Engineer: The target is the anti-sigma factor antagonist: MDLAISTTERKGGTVVTVGGEIDVYTAPLLRDALDQQITAGRVRLVVDLDAVDFLDSTGLGVLVGRLKLVRNQSGTLAIVCTKERILKVFRITGLDKVFTILDSVDEAVTVATEA

The starting nanobody is: QVQLVESGGGLVQAGGSLRLSCAASGRNPRISLMGWYRQAPGKQRELVAAITLVGKTKYGDFVKGRFTISRGNAKNTVYLQMNSLSVEDTAVYYCAARTGMSRFSEWGNPDFWQYWGQGTQVTVSS

The predicted pose of the binder on its target:
Amino acid sequence: MDLAISTTERKGGTVVTVGGEIDVYTAPLLRDALDQQITAGRVRLVVDLDAVDFLDSTGLGVLVGRLKLVRNQSGTLAIVCTKERILKVFRITGLDKVFTILDSVDEAVTVATEA
Amino acid sequence: QVQLVESGGGLVQAGGSLRLSCAASGRNPRISLMGWYRQAPGKQRELVAAITLVGKTKYGDFVKGRFTISRGNAKNTVYLQMNSLSVEDTAVYYCAARTGMSRFSEWGNPDFWQYWGQGTQVTVSS
């Protein structure tokens, strides 16, 4: 199982683009990538999930934990996702009411940097 | 947890204007989407207008450019400027809000919204 993660800076926000499957085996890679940004002081995060094919409770747990970490540092974490199958995972868990989830990276960067 | 308080309703003559406002209060609710619905007697509640934190808007088809939704500087206040009112606009107008997801396709579904005001009456006389 492969997880691809790339990170770019965009208008004062940090965009973490994720592709592949997020499960118990790959979730630590996502956690470590996000923690690297947070430890470096970059707490205005956008996590782009539009290339993610699978997301389970372990992956959701990573995202929840990092949301709490950035909020404790007066930062933000916004999600980009348009895939209905992935969005259903957020809806079933009620996390669609917790995470800011937007249709595009441009919208998400605006929210993360202007909020 | 979030309380929505509407104001600005009332009686107005056809062709006239009203401005509705809605303020969200309570503990920092991280509201991502605010809007207005209306319900006339015997009809279903329908979307009037909605606006996100970034200013993306949607209007009901019946609005036809007559109404404008905007968000206040604090982002927890929303306004509806209603111009060129007609008798068909007579209804109770409800403020609504949601946290988290703000997907455009869901804005017309009343079940998508988490918080509702008690409503303010708008009456348009001929």

All structures and outcomes here come from computation, not experiment.

In the first round, is the predicted effect of the binder replacement Ser102Arg on affinity positive, negative, or null?

Analyst: Negative, so the start remains the reference. Binder Ser102, numbered sequentially along the chain, sits in CDR3 and only grazes target Ile101 and Leu102. The arginine variant has no reliable pose, perhaps because a long, charged side chain fits poorly there.

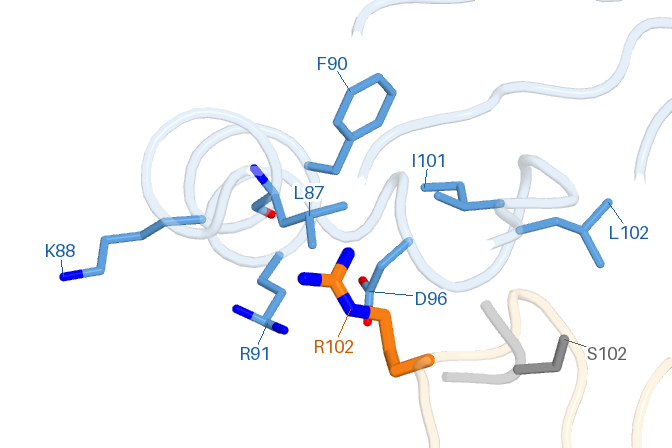
Ser102Arg is laid onto the reference pose, with the old side chain gray, the new one orange, and target residues including Arg91, Ile101 and Leu102 blue. Dashes in these pictures mark polar contacts in a single prediction; the text follows the consensus of the predictions, so the two can differ.

Engineer: What does Arg98Lys do to predicted affinity?

Analyst: Reduces it. Arg98 in CDR3 forms a salt bridge with target Asp96. Lysine keeps the charge, yet the binder can no longer be placed with confidence, suggesting that arginine's reach or forked tip matters too.

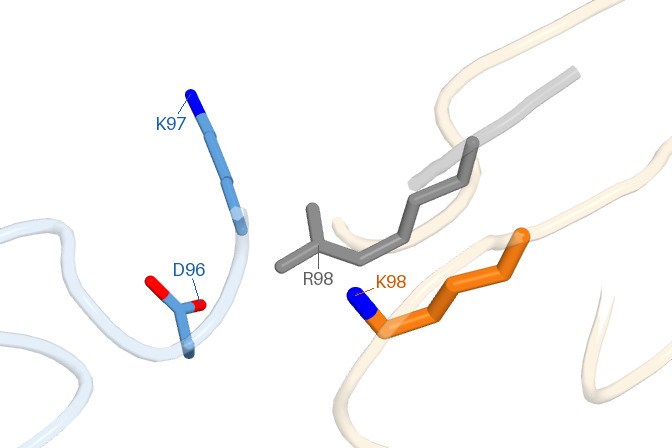
Arg98Lys is shown beside target Asp96 and Lys97.

Engineer: How should Met101Ile rank against the reference in modelled binding?

Analyst: Below it. Met101 in CDR3 makes backbone hydrogen bonds with target Asp96 and Phe99 and rests against target Asp96 and Ile101. Isoleucine yields no dependable pose; its branching near the backbone may fit worse than flexible methionine.

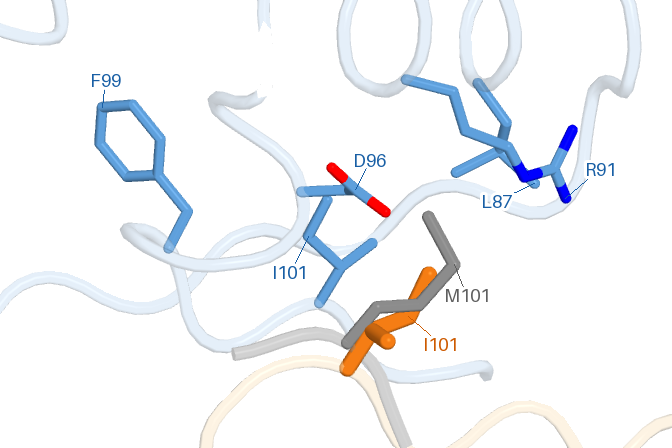
Met101Ile is shown with target Asp96, Phe99 and Ile101.

Engineer: Would Gln114Ile be expected to outcompete the reference for the target?

Analyst: Yes, plausibly, and it becomes the reference. Both side chains at this CDR3 position lie against target Lys97. Isoleucine may simply suit the hydrocarbon stretch of that lysine better.

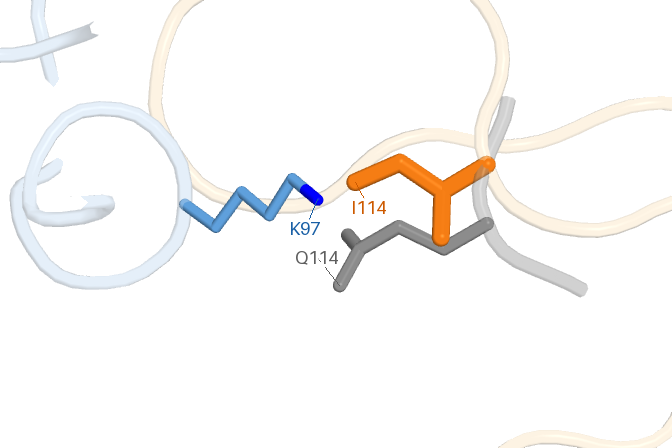
Gln114Ile is shown beside target Lys97.

Engineer: Is the computed effect of Arg30Ile on affinity positive, negative, or null?

Analyst: Negative. Arg30 in CDR1 leans on target Arg71 despite their like charges. Removing that repulsion might seem helpful, but isoleucine leaves the pose uncertain. The contacts don't readily explain this.

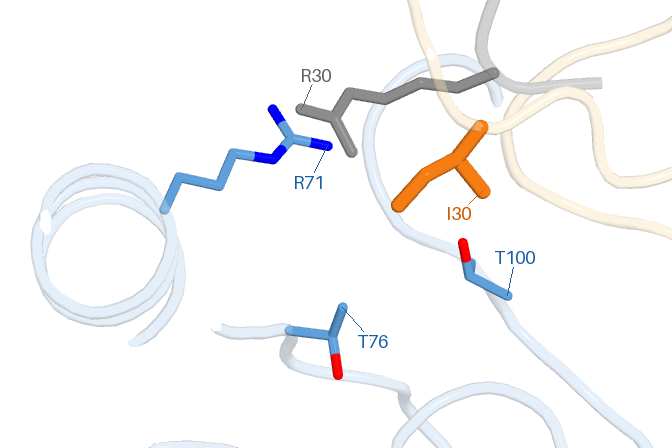
Arg30Ile is shown with target Arg71, Thr76 and Thr100.

Engineer: What does Ser102Ile do to modelled affinity?

Analyst: Raises it, and the replacement is carried forward. In the current reference, binder Ser102 shares a backbone hydrogen bond with target Ile101. Isoleucine keeps that bond and adds packing against target Thr100 and Leu102. This nonpolar contact probably outweighs binder Met101 losing touch with target Leu87.

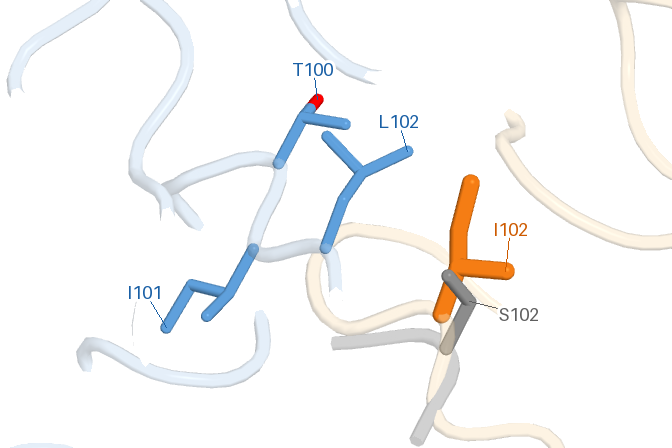
Ser102Ile is shown with target Thr100, Ile101 and Leu102.

Engineer: Where does Arg103Leu rank in predicted binding?

Analyst: Above the reference, which it now replaces. Arg103 in CDR3 forms salt bridges with target Glu84 and Asp103 and touches target Leu87, but sits near the target's positive Arg91. Leucine instead nestles against target Leu87, Ile101 and Leu102. Hydrophobic packing and relief from repulsion appear to be worth more than the salt bridges.

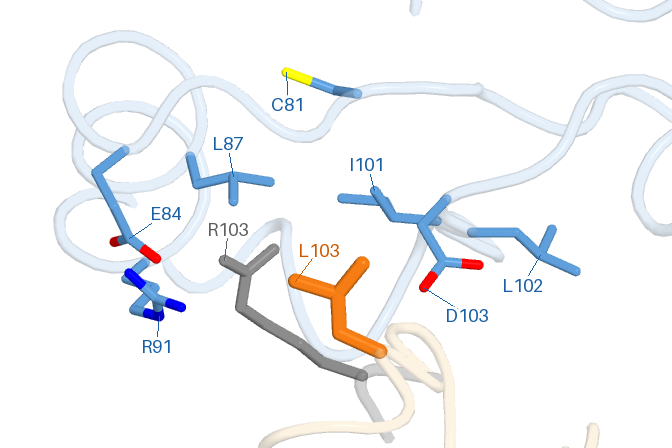
Arg103Leu is shown with target Glu84, Leu87, Arg91, Ile101, Leu102 and Asp103.

Engineer: Would Arg98Gly outcompete this reference?

Analyst: No, it is predicted to lose by a wide margin. Binder Arg98 holds target Asp96 through both a salt bridge and a hydrogen bond to its backbone. Glycine has no side chain to supply either and may loosen the loop; no trustworthy pose emerges.

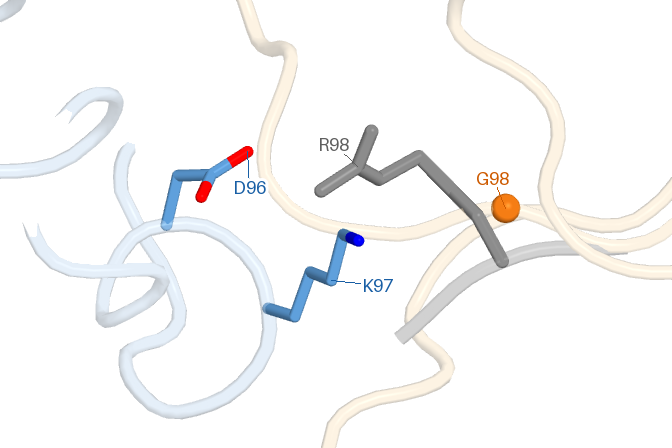
Arg98Gly is laid onto the reference pose beside target Asp96 and Lys97.

Engineer: Is Thr99Gln positive, negative, or null for predicted affinity?

Analyst: Negative. Thr99 in CDR3 hydrogen-bonds to the backbone of target Lys97, whereas the longer glutamine only brushes target Asp96 and Lys97. Binder Phe104 gains a backbone hydrogen bond to target Asp103, but binder Leu53 loses contact with target Val111, and binder Glu106 loses its salt bridge to target Arg91. The binder seems to shift unfavorably.

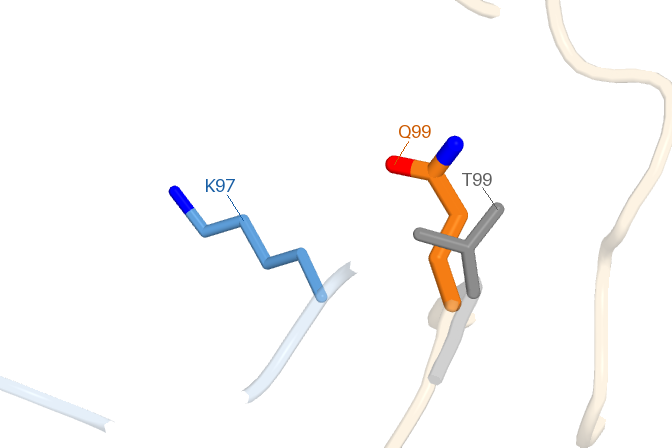
Thr99Gln is shown beside target Lys97.

Engineer: What does Leu103Gln do to computed affinity?

Analyst: Reduces it sharply. The binder trades leucine's packing against target Leu87, Ile101 and Leu102 for a hydrogen bond to target Arg91, and binder Glu106 loses its salt bridge to that arginine. A polar amide is probably a poor match for this greasy patch.

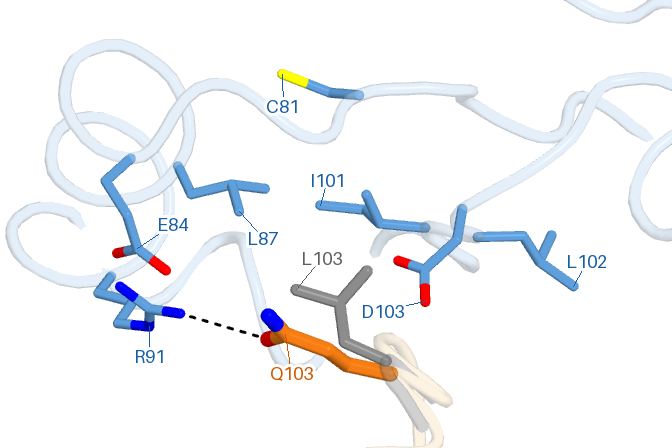
Leu103Gln is shown with target Leu87, Arg91, Ile101 and Leu102.

Engineer: How does Ile102Val rank in expected binding?

Analyst: Below the reference. Valine retains the backbone bond to target Ile101 and the contact with target Leu102, but no longer reaches target Thr100. Binder Leu53 also parts from target Val111. Isoleucine's extra carbon apparently helps fill the site.

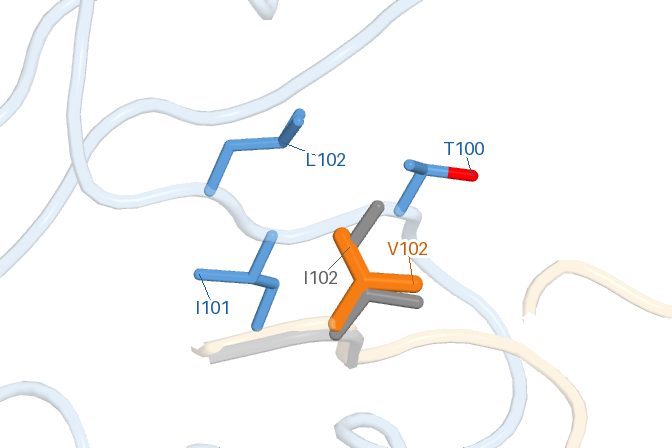
Ile102Val is shown with target Thr100, Ile101 and Leu102.

Engineer: Would Met101Arg outcompete the reference?

Analyst: No, it is expected to lose heavily. Methionine bonds to the backbone of target Asp96 and Phe99 and lies against target Ile101, while arginine gives no credible pose. A positive charge may be unwelcome on this partly nonpolar surface near target Arg91.

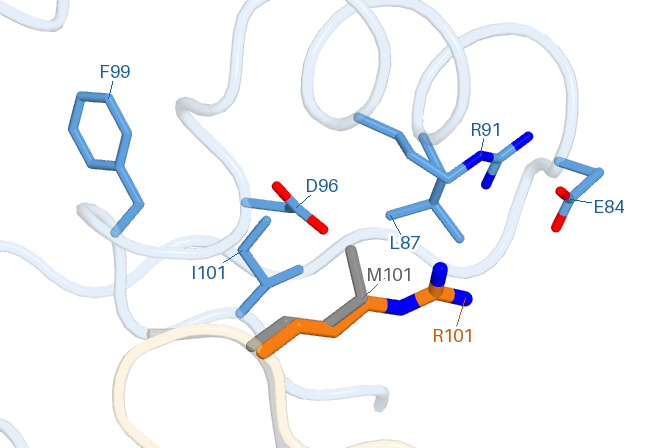
Met101Arg is shown with target Leu87, Arg91, Asp96, Phe99 and Ile101.

Engineer: Is the modelled effect of Ile102Pro on affinity positive, negative, or null?

Analyst: Strongly negative. Binder Ile102 pairs backbone to backbone with target Ile101, and with proline the pose is unresolved. Proline lacks an amide hydrogen and constrains the chain, so it likely disrupts that pairing.

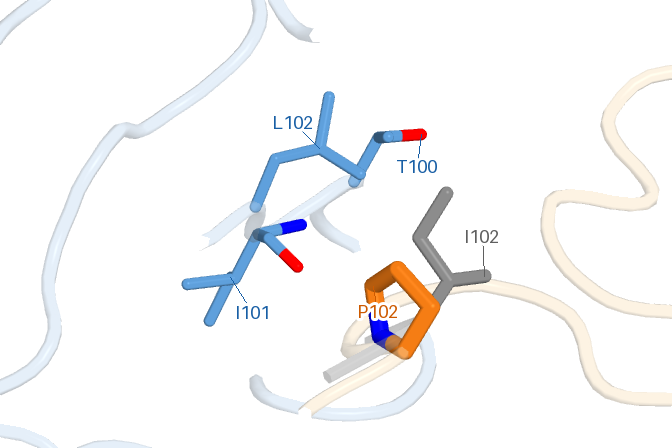
Ile102Pro is shown with target Thr100, Ile101 and Leu102.

Engineer: What does Thr99Asn do to predicted affinity?

Analyst: Reduces it. Asparagine hydrogen-bonds to the backbone of target Lys97 just as threonine does, so the contacts leave the drop unexplained. Threonine's branched shape may support the loop better than either amide does.

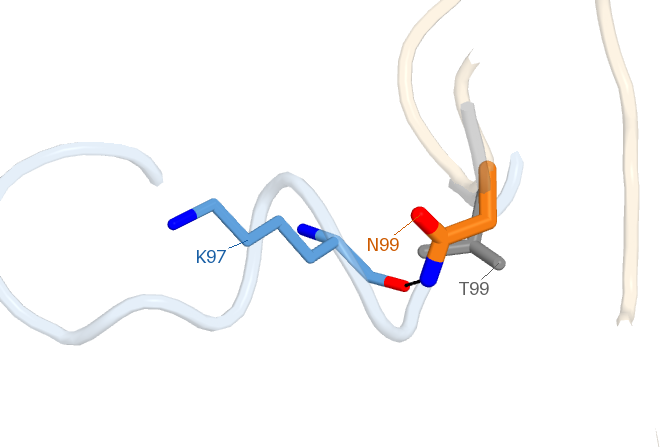
Thr99Asn is shown beside target Lys97.

Engineer: How should Asn109Arg rank in computed binding?

Analyst: Above the reference, so it is kept. Neither residue at this CDR3 position makes a lasting contact with the target, and binder Leu53 loses its contact with target Val111. The contacts don't account for the gain.

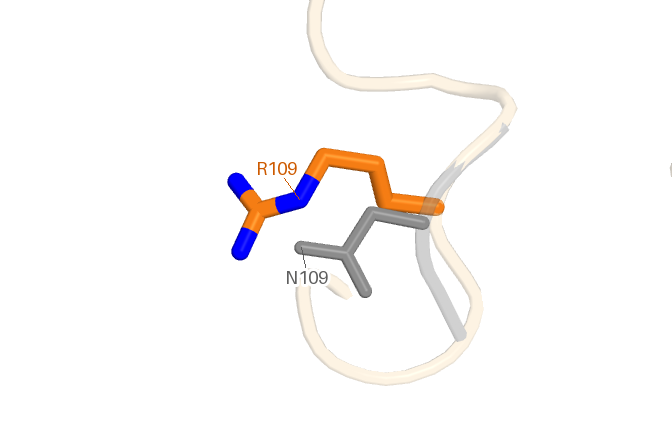
Asn109Arg is shown with no target residue near enough to draw.

Engineer: Would Leu103Arg be expected to outcompete the updated reference?

Analyst: No, plausibly it would lose. Leucine here touches target Leu87, Ile101, Leu102 and Asp103. Arginine restores the salt bridges to target Glu84 and Asp103, but keeps only the Leu87 packing and again approaches target Arg91. This supports a preference for a hydrophobic side chain.

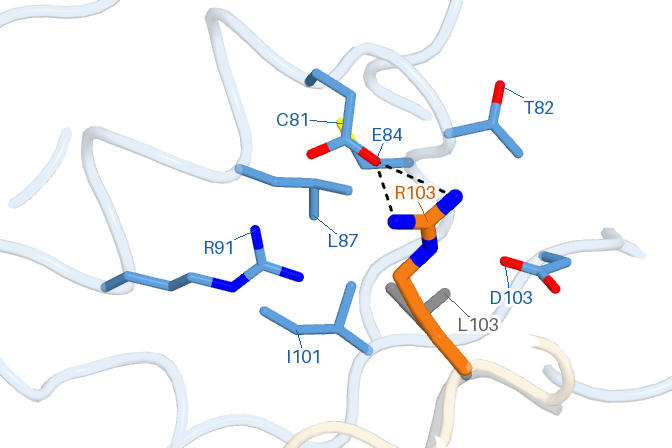
Leu103Arg is shown with target Glu84, Leu87, Arg91 and Asp103.

Engineer: Is Arg98Ser positive, negative, or null for predicted affinity?

Analyst: Negative, and by a lot. Serine is uncharged and probably too short to reproduce arginine's hold on the side chain and backbone of target Asp96. The variant has no well-defined pose.

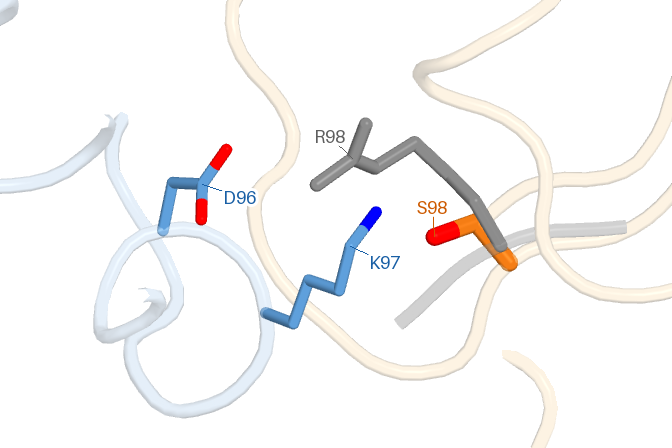
Arg98Ser is shown beside target Asp96 and Lys97.

Engineer: Which design ranks highest overall?

Analyst: The one carrying Ser102Ile+Arg103Leu+Asn109Arg+Gln114Ile. It ranks far above the start in predicted binding, and its interface is modelled with confidence. Its sequence is: QVQLVESGGGLVQAGGSLRLSCAASGRNPRISLMGWYRQAPGKQRELVAAITLVGKTKYGDFVKGRFTISRGNAKNTVYLQMNSLSVEDTAVYYCAARTGMILFSEWGRPDFWIYWGQGTQVTVSS

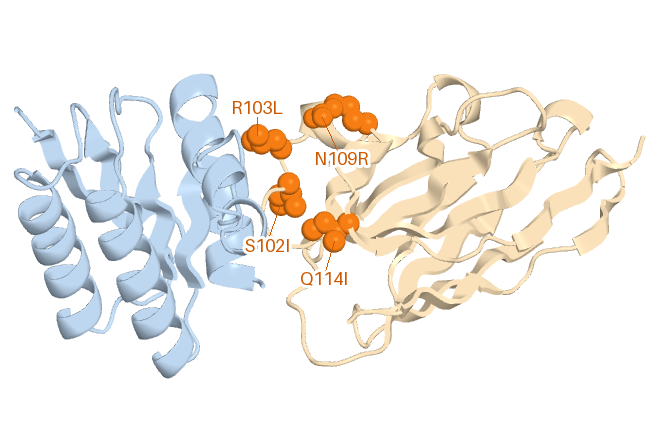
The whole final complex is shown with the target pale blue, the binder pale orange, and side chains that differ from the start as orange spheres.

Engineer: What does this target want from a binder?

Analyst: The predictions favor a CDR3 that pairs its backbone with target Asp96, Phe99 and Ile101 and covers the neighboring surface with nonpolar side chains. On the binder, that means flexible methionine at 101, isoleucine at 102 and leucine at 103. Polar anchors come just before them: binder Arg98 on target Asp96, and binder Thr99 on the backbone of target Lys97.

Around that core, binder Ile114 meets target Lys97, binder Val54 meets target Thr110 and Val111, and binder Lys56 and Glu106 form salt bridges with target Glu107 and Arg91, respectively. Binder positions 54, 56 and 106 are not varied, so their importance is untested. Arginine is also favored at binder positions 30 and 109, for unclear reasons.

The predictions weigh most heavily against glycine or serine at binder position 98, arginine at 101, proline at 102 and glutamine at 103. They also disfavor arginine at 102 or 103 and either amide at 99. Even the conservative Arg98Lys, Met101Ile and Ile102Val rank lower, suggesting that this site needs the right shape as well as the right chemistry.